# Redesigning a minibinder against Clostridium sigma-D factor

The target was RNA polymerase sigma-D factor from Clostridium, or possibly one domain of it. Its binding site was mostly helical, with hydrophobic side chains lying among many charged ones.

Target sequence: MTLKEKDKLKEEVVKKYIPLVKYIASRVIIGKTKYVEYEDLVGYGMVGLMDALEKFDESKGMKFSSYASIRIKGSMIDELRKNSPISKGAMDKLNK

Starting minibinder, 63 residues: ESVAEFLLRVLRFLIRRARRTGDDWIRRAARRLIEFLGEFLGSNSFSPEARRVFSSLEAEFRR

Here is the predicted structure of the unmutated complex.
Amino acid sequence: MTLKEKDKLKEEVVKKYIPLVKYIASRVIIGKTKYVEYEDLVGYGMVGLMDALEKFDESKGMKFSSYASIRIKGSMIDELRKNSPISKGAMDKLNK
Amino acid sequence: ESVAEFLLRVLRFLIRRARRTGDDWIRRAARRLIEFLGEFLGSNSFSPEARRVFSSLEAEFRR
């Protein structure tokens, strides 16, 4: 399989899953429009999708759509934490 | 909004965020999207405007 053929397969998957990225962004943005733009989340989600394409392991028994959803949302949440002091770790971990 | 227009918006976001944060993963993602769009242009017609936008973003990425 040539490099060009690999890129063509990735193109088709990216096109197929753009709606999933947009959907997840629309769900994540709820209640957060003060801190982040929808398009920011879409951008972070696309990074997550591309990462999912590189790391997906069929042997784990998970459907790609389920795996990609986790990676897409995780990328959005991770970037939200970078732009906000509100994180899980702020739950009264001792100041160090 | 076409797939090409959407991907160009994403590319612009990634390039500018990578520059402001210095995040290597985001910069690599931008490079990969540039390569993807280059193949997409070769297999489909972008509008003249979309081609100009892509060329401008590619130049911005290289700066």

Every structure and every verdict on binding came from computation, and none was measured. Each candidate was made from the best design so far, called the parent, and compared with it.

## F13R and L33M

Binder F13 lay against target D40, and binder L33 grazed target M50. This variant was predicted to engage the target far more strongly than the starting design, and became the parent. R13 formed salt bridges with target E37 and D40, while M33 settled against M50. Placing a positive charge beside acidic residues probably helped, though the substitutions were not tested separately.

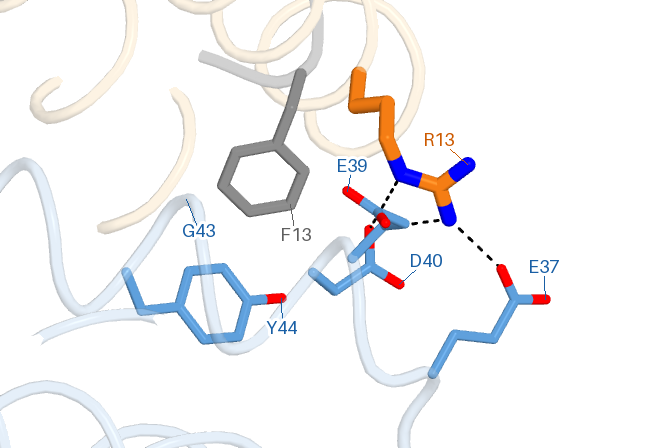
F13R near target E37, E39 and D40, with the old side chain gray, the new one orange and target residues blue. Each close-up shows one of several predicted models, with close polar atoms joined by dashes; the description keeps to bonds found in a majority of the models.

## W25R and E35G

Binder W25 rested on target Y44, V47 and E79, whereas binder E35 had no stable contact. Predicted binding dropped, and the parent was kept. R25 hydrogen-bonded to target S75, perhaps a poor exchange for the ring's broad surface. Glycine may also have loosened the second helix.

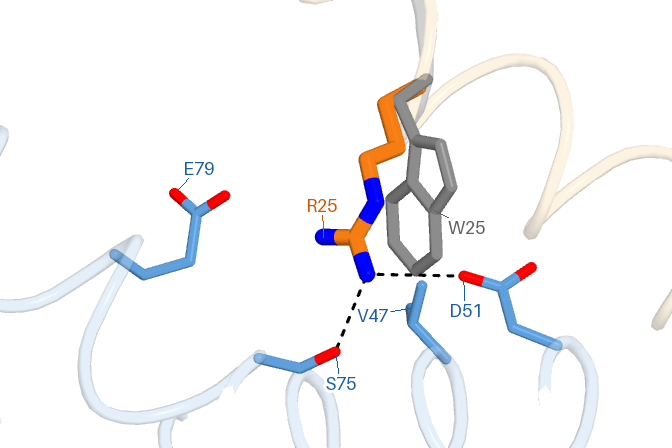
W25R near target V47, S75 and E79, with the old binder overlaid on the new pose.

## R17L and F40I

Binder R17 formed a salt bridge with target D40, and binder F40 touched target E11. The candidate performed worse than the parent in the model. L17 met target D40 and Y44, and I40 still reached E11, so the lost charge pair was a plausible cost.

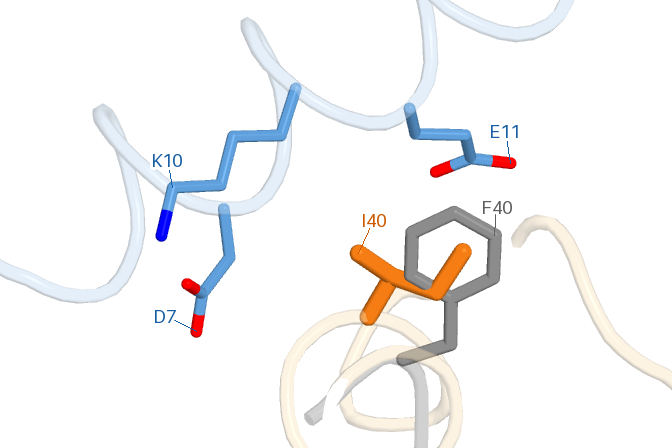
F40I beside target D7, K10 and E11.

## R13H and M33E

Binder R13 paired with target E37 and D40, while binder M33 contacted target M50. This variant was predicted to bind far less strongly than the parent. It could not be placed reliably, so its contacts were unknown. Histidine's mostly neutral ring and glutamate's charge may both have suited their surroundings poorly.

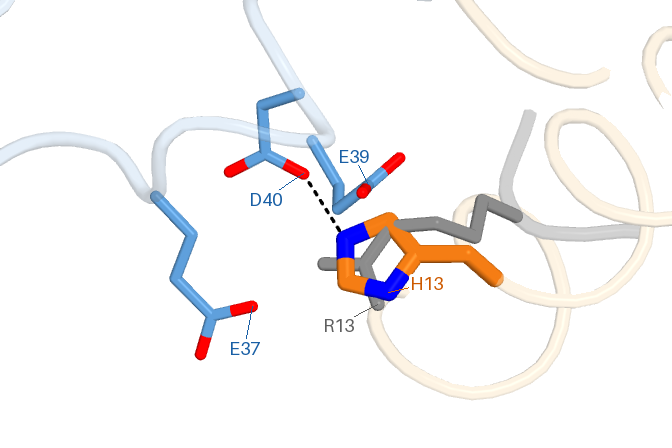
R13H with target E37, E39 and D40.

## D23W and R32M

Binder D23, in a loop, paired with target K82 near target E79, and binder R32 skimmed target V47 and M50. Computed binding fell steeply. The binder shifted, with W23 on target Y35 and M32 on E79, and binder L14 and I26 left target Y44. The bulky ring may have favored a poorer placement.

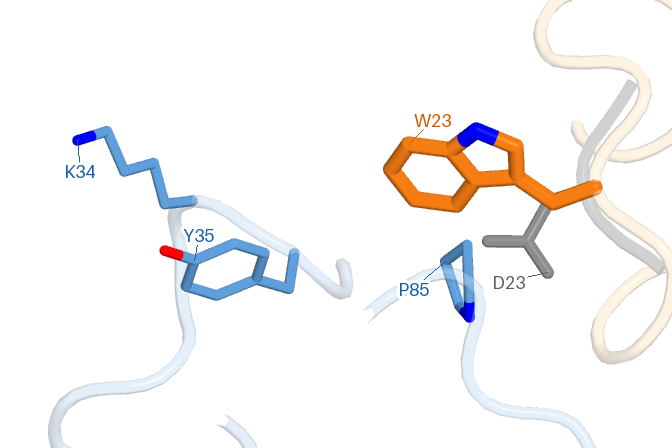
D23W near target K34, Y35 and P85, with the old binder overlaid on the new pose.

## R13E and W25Q

Binder R13 bridged to target E37 and D40, and binder W25 covered target Y44, V47 and E79. The candidate was predicted to perform far worse than the parent. Q25 hydrogen-bonded to Y44 and the E79 backbone, but E13 held no contact, probably repelled by the acidic patch.

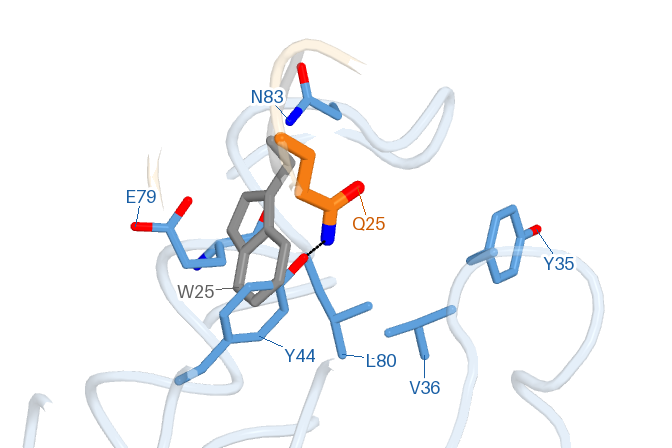
W25Q near target Y44, E79 and N83, with the old binder overlaid on the new pose.

## D23K and W25E

Binder D23 sat by target E79 and K82, and binder W25 by target Y44, V47 and E79. The modelled variant engaged the target less strongly than the parent. Both new residues reached target N83, and E25 also touched E79 and K82. Losing the ring's hydrophobic contacts may have outweighed these additions.

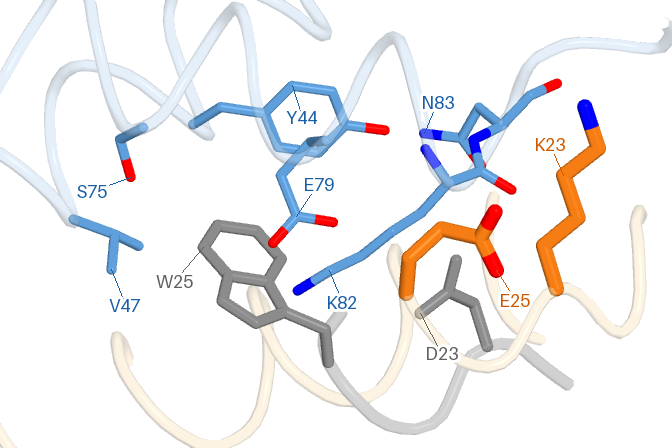
W25E and D23K near target Y44, E79, K82 and N83.

## W25Y and G42P

Binder W25 spanned target Y44, V47 and E79, while binder loop residue G42 had no lasting contact. Predicted binding declined. Y25 kept V47 and E79 but missed Y44, suggesting that the smaller ring covered too little, although proline could also have strained the loop.

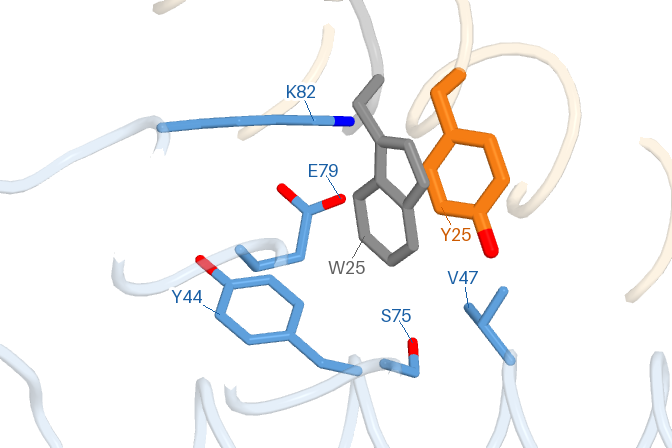
W25Y beside target Y44, V47 and E79.

## I26L and A29P

Binder I26 touched target Y44 and E79, and binder A29 touched target V47. The candidate performed about on par with the parent in the prediction and was not carried forward. P29 took up the Y44 and E79 contacts that L26 gave up, so the changes may have offset each other.

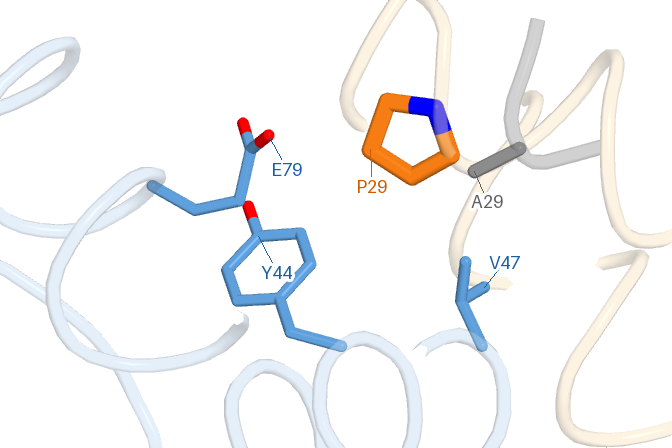
A29P beside target Y44, V47 and E79.

## L7S and E39I

Binder L7 brushed target V14 and M46. Binder E39 paired with target K10 but lay near the like charge of target D7. This variant was predicted to bind less strongly than the parent. I39 leaned on D7 and S7 made no stable contact. Losing leucine's hydrophobic bulk or the salt bridge could have been responsible.

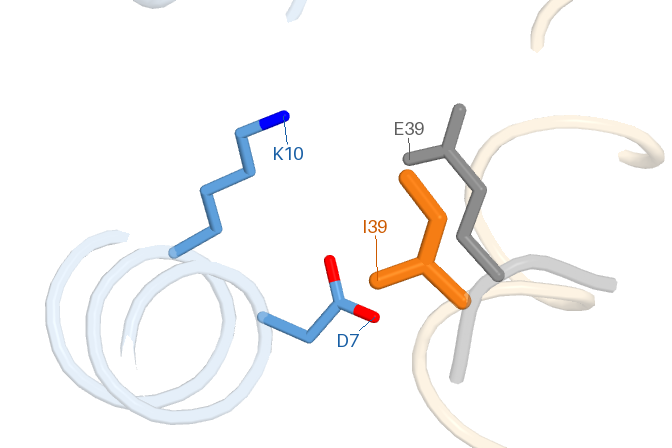
Binder E39I near target D7 and K10.

## W25R and E60V

Binder W25 lay across target Y44, V47 and E79, while binder E60, in the third helix, had no regular target partner. Computed binding dropped. R25 bonded to target S75 and formed a salt bridge with E79, but these polar contacts apparently did not replace the hydrophobic ones.

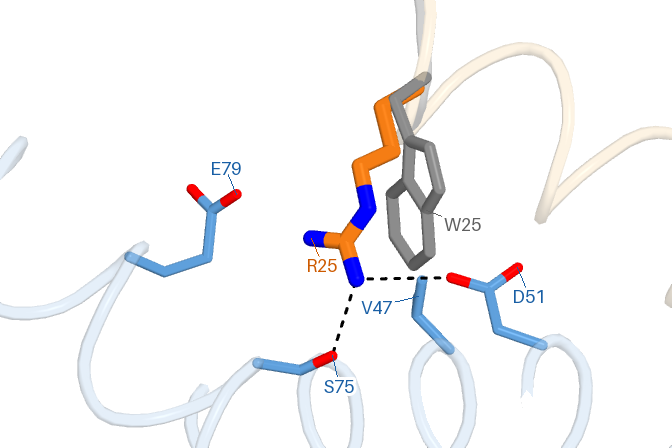
W25R near target V47, S75 and E79, with the old binder overlaid on the new pose.

## E39T and S43L

Binder E39 lay by target K10 and D7, and binder S43 grazed D7. The candidate was predicted to outperform the parent and replaced it. T39 had no lasting contact and L43 only brushed D7. Elsewhere, binder R32 paired with target E54, and binder F40 gained a backbone hydrogen bond with K10. Relief of charge repulsion may have contributed, along with these adjustments.

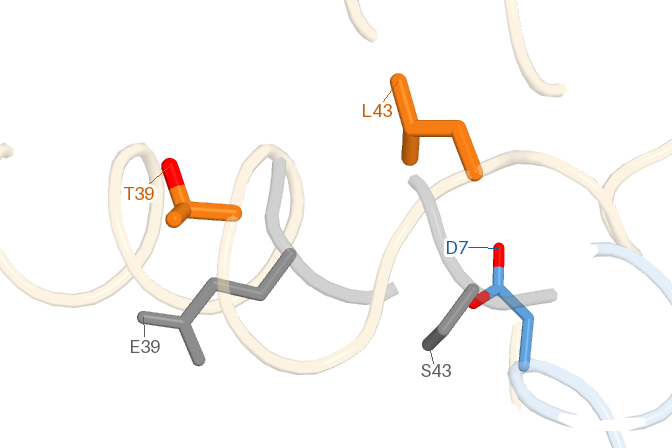
Binder E39T and S43L near target D7, with the old binder overlaid on the new pose.

## F6L and I26V

Binder F6 nestled among target I18, K22, V42 and M46, and binder I26 met target Y44 and E79. In the model, this variant engaged the target less strongly than its parent. L6 retained only I18, and V26 hardly reached its partners. Both smaller side chains probably left space unfilled.

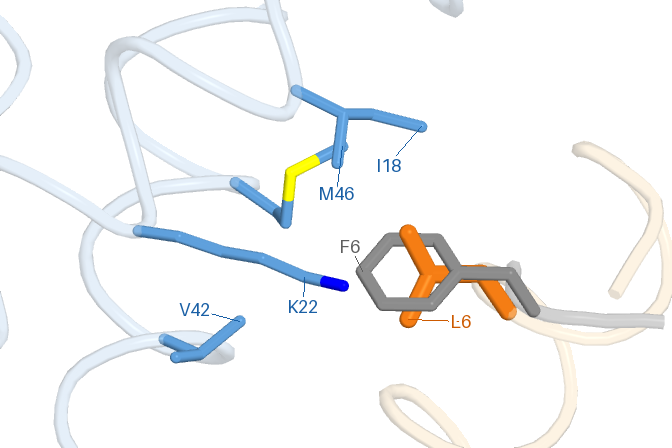
F6L among target I18, K22, V42 and M46.

## R13M and L43K

Binder R13 paired with target E37 and D40, and binder L43 lightly touched target D7. Predicted binding dropped sharply. The pose moved, with M13 against target D40 and G43, and K43 against D7. Methionine is long but uncharged, which again suggested that arginine's charge mattered.

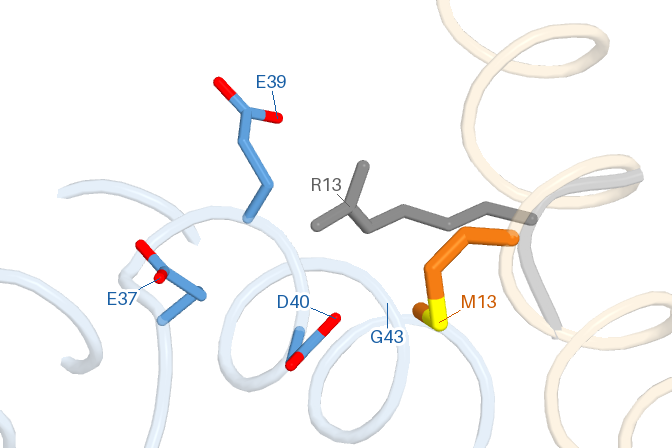
R13M near target E37, D40 and G43.

## W25R and A29M

In this parent, binder W25 contacted target Y44, S75, E79 and K82, while binder A29 just reached target V47. The candidate performed better in the prediction and became the parent. R25 formed a salt bridge with E79, despite lying near K82, and M29 covered Y44, V47 and E79.

W25R had appeared earlier in candidates predicted to be weaker. Here methionine plausibly took over the ring's hydrophobic role, though the parent had also changed and A29M was never tried alone.

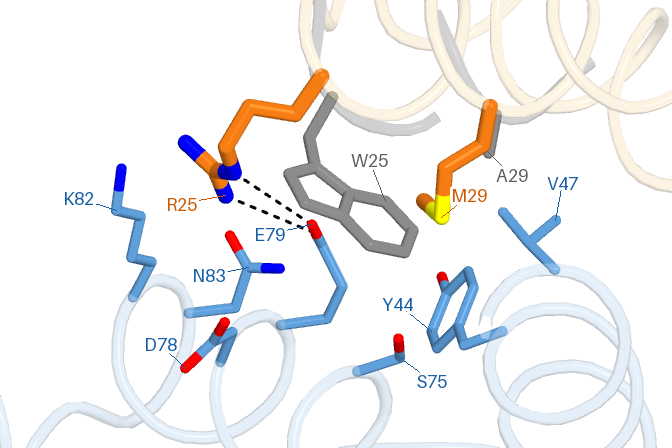
W25R and A29M near target Y44, V47, E79 and K82.

## F40M and F61H

Binder F40 now lay against target L53 and E54 and shared a backbone hydrogen bond with target K10. Binder F61 had no stable target contact. This variant was predicted to bind less strongly than the parent. M40 lay instead against target K10, E11 and V14, and binder F36, L41 and L43 each lost a contact. The phenyl ring may have held that region in place.

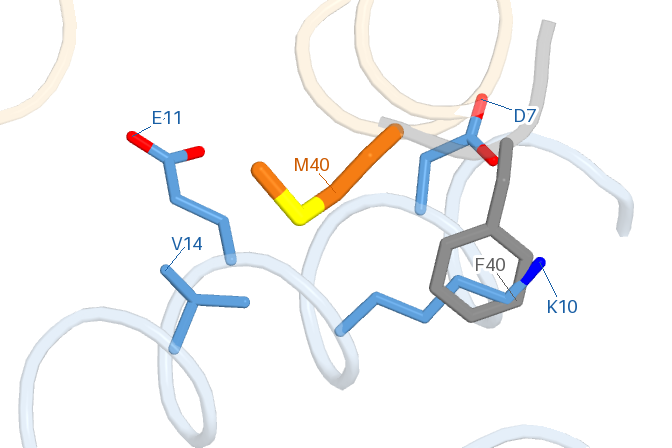
F40M near target K10, E11 and V14, with the old binder overlaid on the new pose.

## F46L and V53E

Binder F46 skimmed target E11, and binder V53 had no persistent target partner. Computed binding fell. Neither new residue held a contact, and binder R17 lost its hydrogen bond to target Y44 amid other rearrangements. The contacts gave no clear explanation.

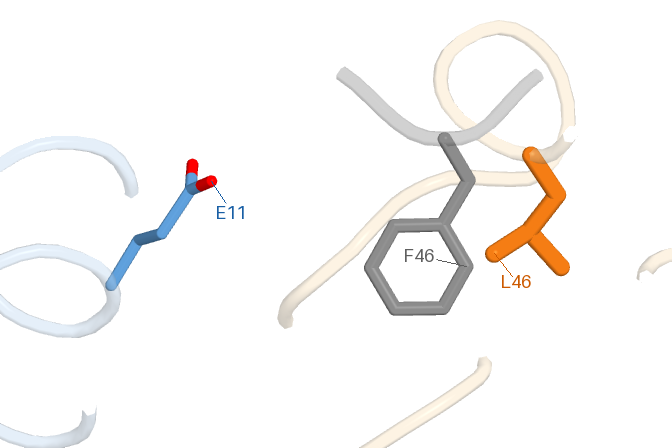
F46L near target E11.

## The final design

The best design carried F13R, W25R, A29M, L33M, E39T and S43L. It was predicted to bind far better than the start, with a confidently modelled interface.

Final sequence: ESVAEFLLRVLRRLIRRARRTGDDRIRRMARRMIEFLGTFLGLNSFSPEARRVFSSLEAEFRR

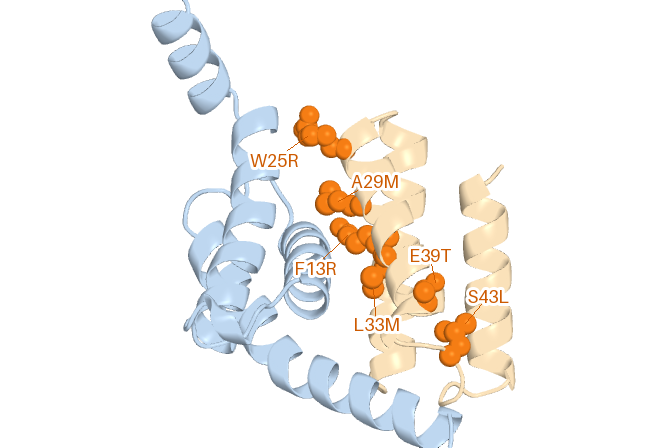
The final complex, with the target pale blue, the binder pale orange and the changed side chains as orange spheres.

## What this target wanted from a binder

On the binder's first helix, the predictions favored arginines at 13 and 17 facing the acidic patch around target D40, and phenylalanine at 6 against target I18, V42 and M46. On the second helix, they favored methionine at 29 over target Y44 and V47, methionine at 33 against target M50, and an aromatic ring at 40. Arginine at binder 25 was favored only alongside M29, and neutral threonine at binder 39 together with L43.

Because substitutions came in pairs, these preferences remained inferences. The predictions argued against removing the positive charge at binder 13 or 17, shrinking binder F6, placing a bulky ring at binder 23, or giving up binder W25 without other hydrophobic cover for target Y44 and V47.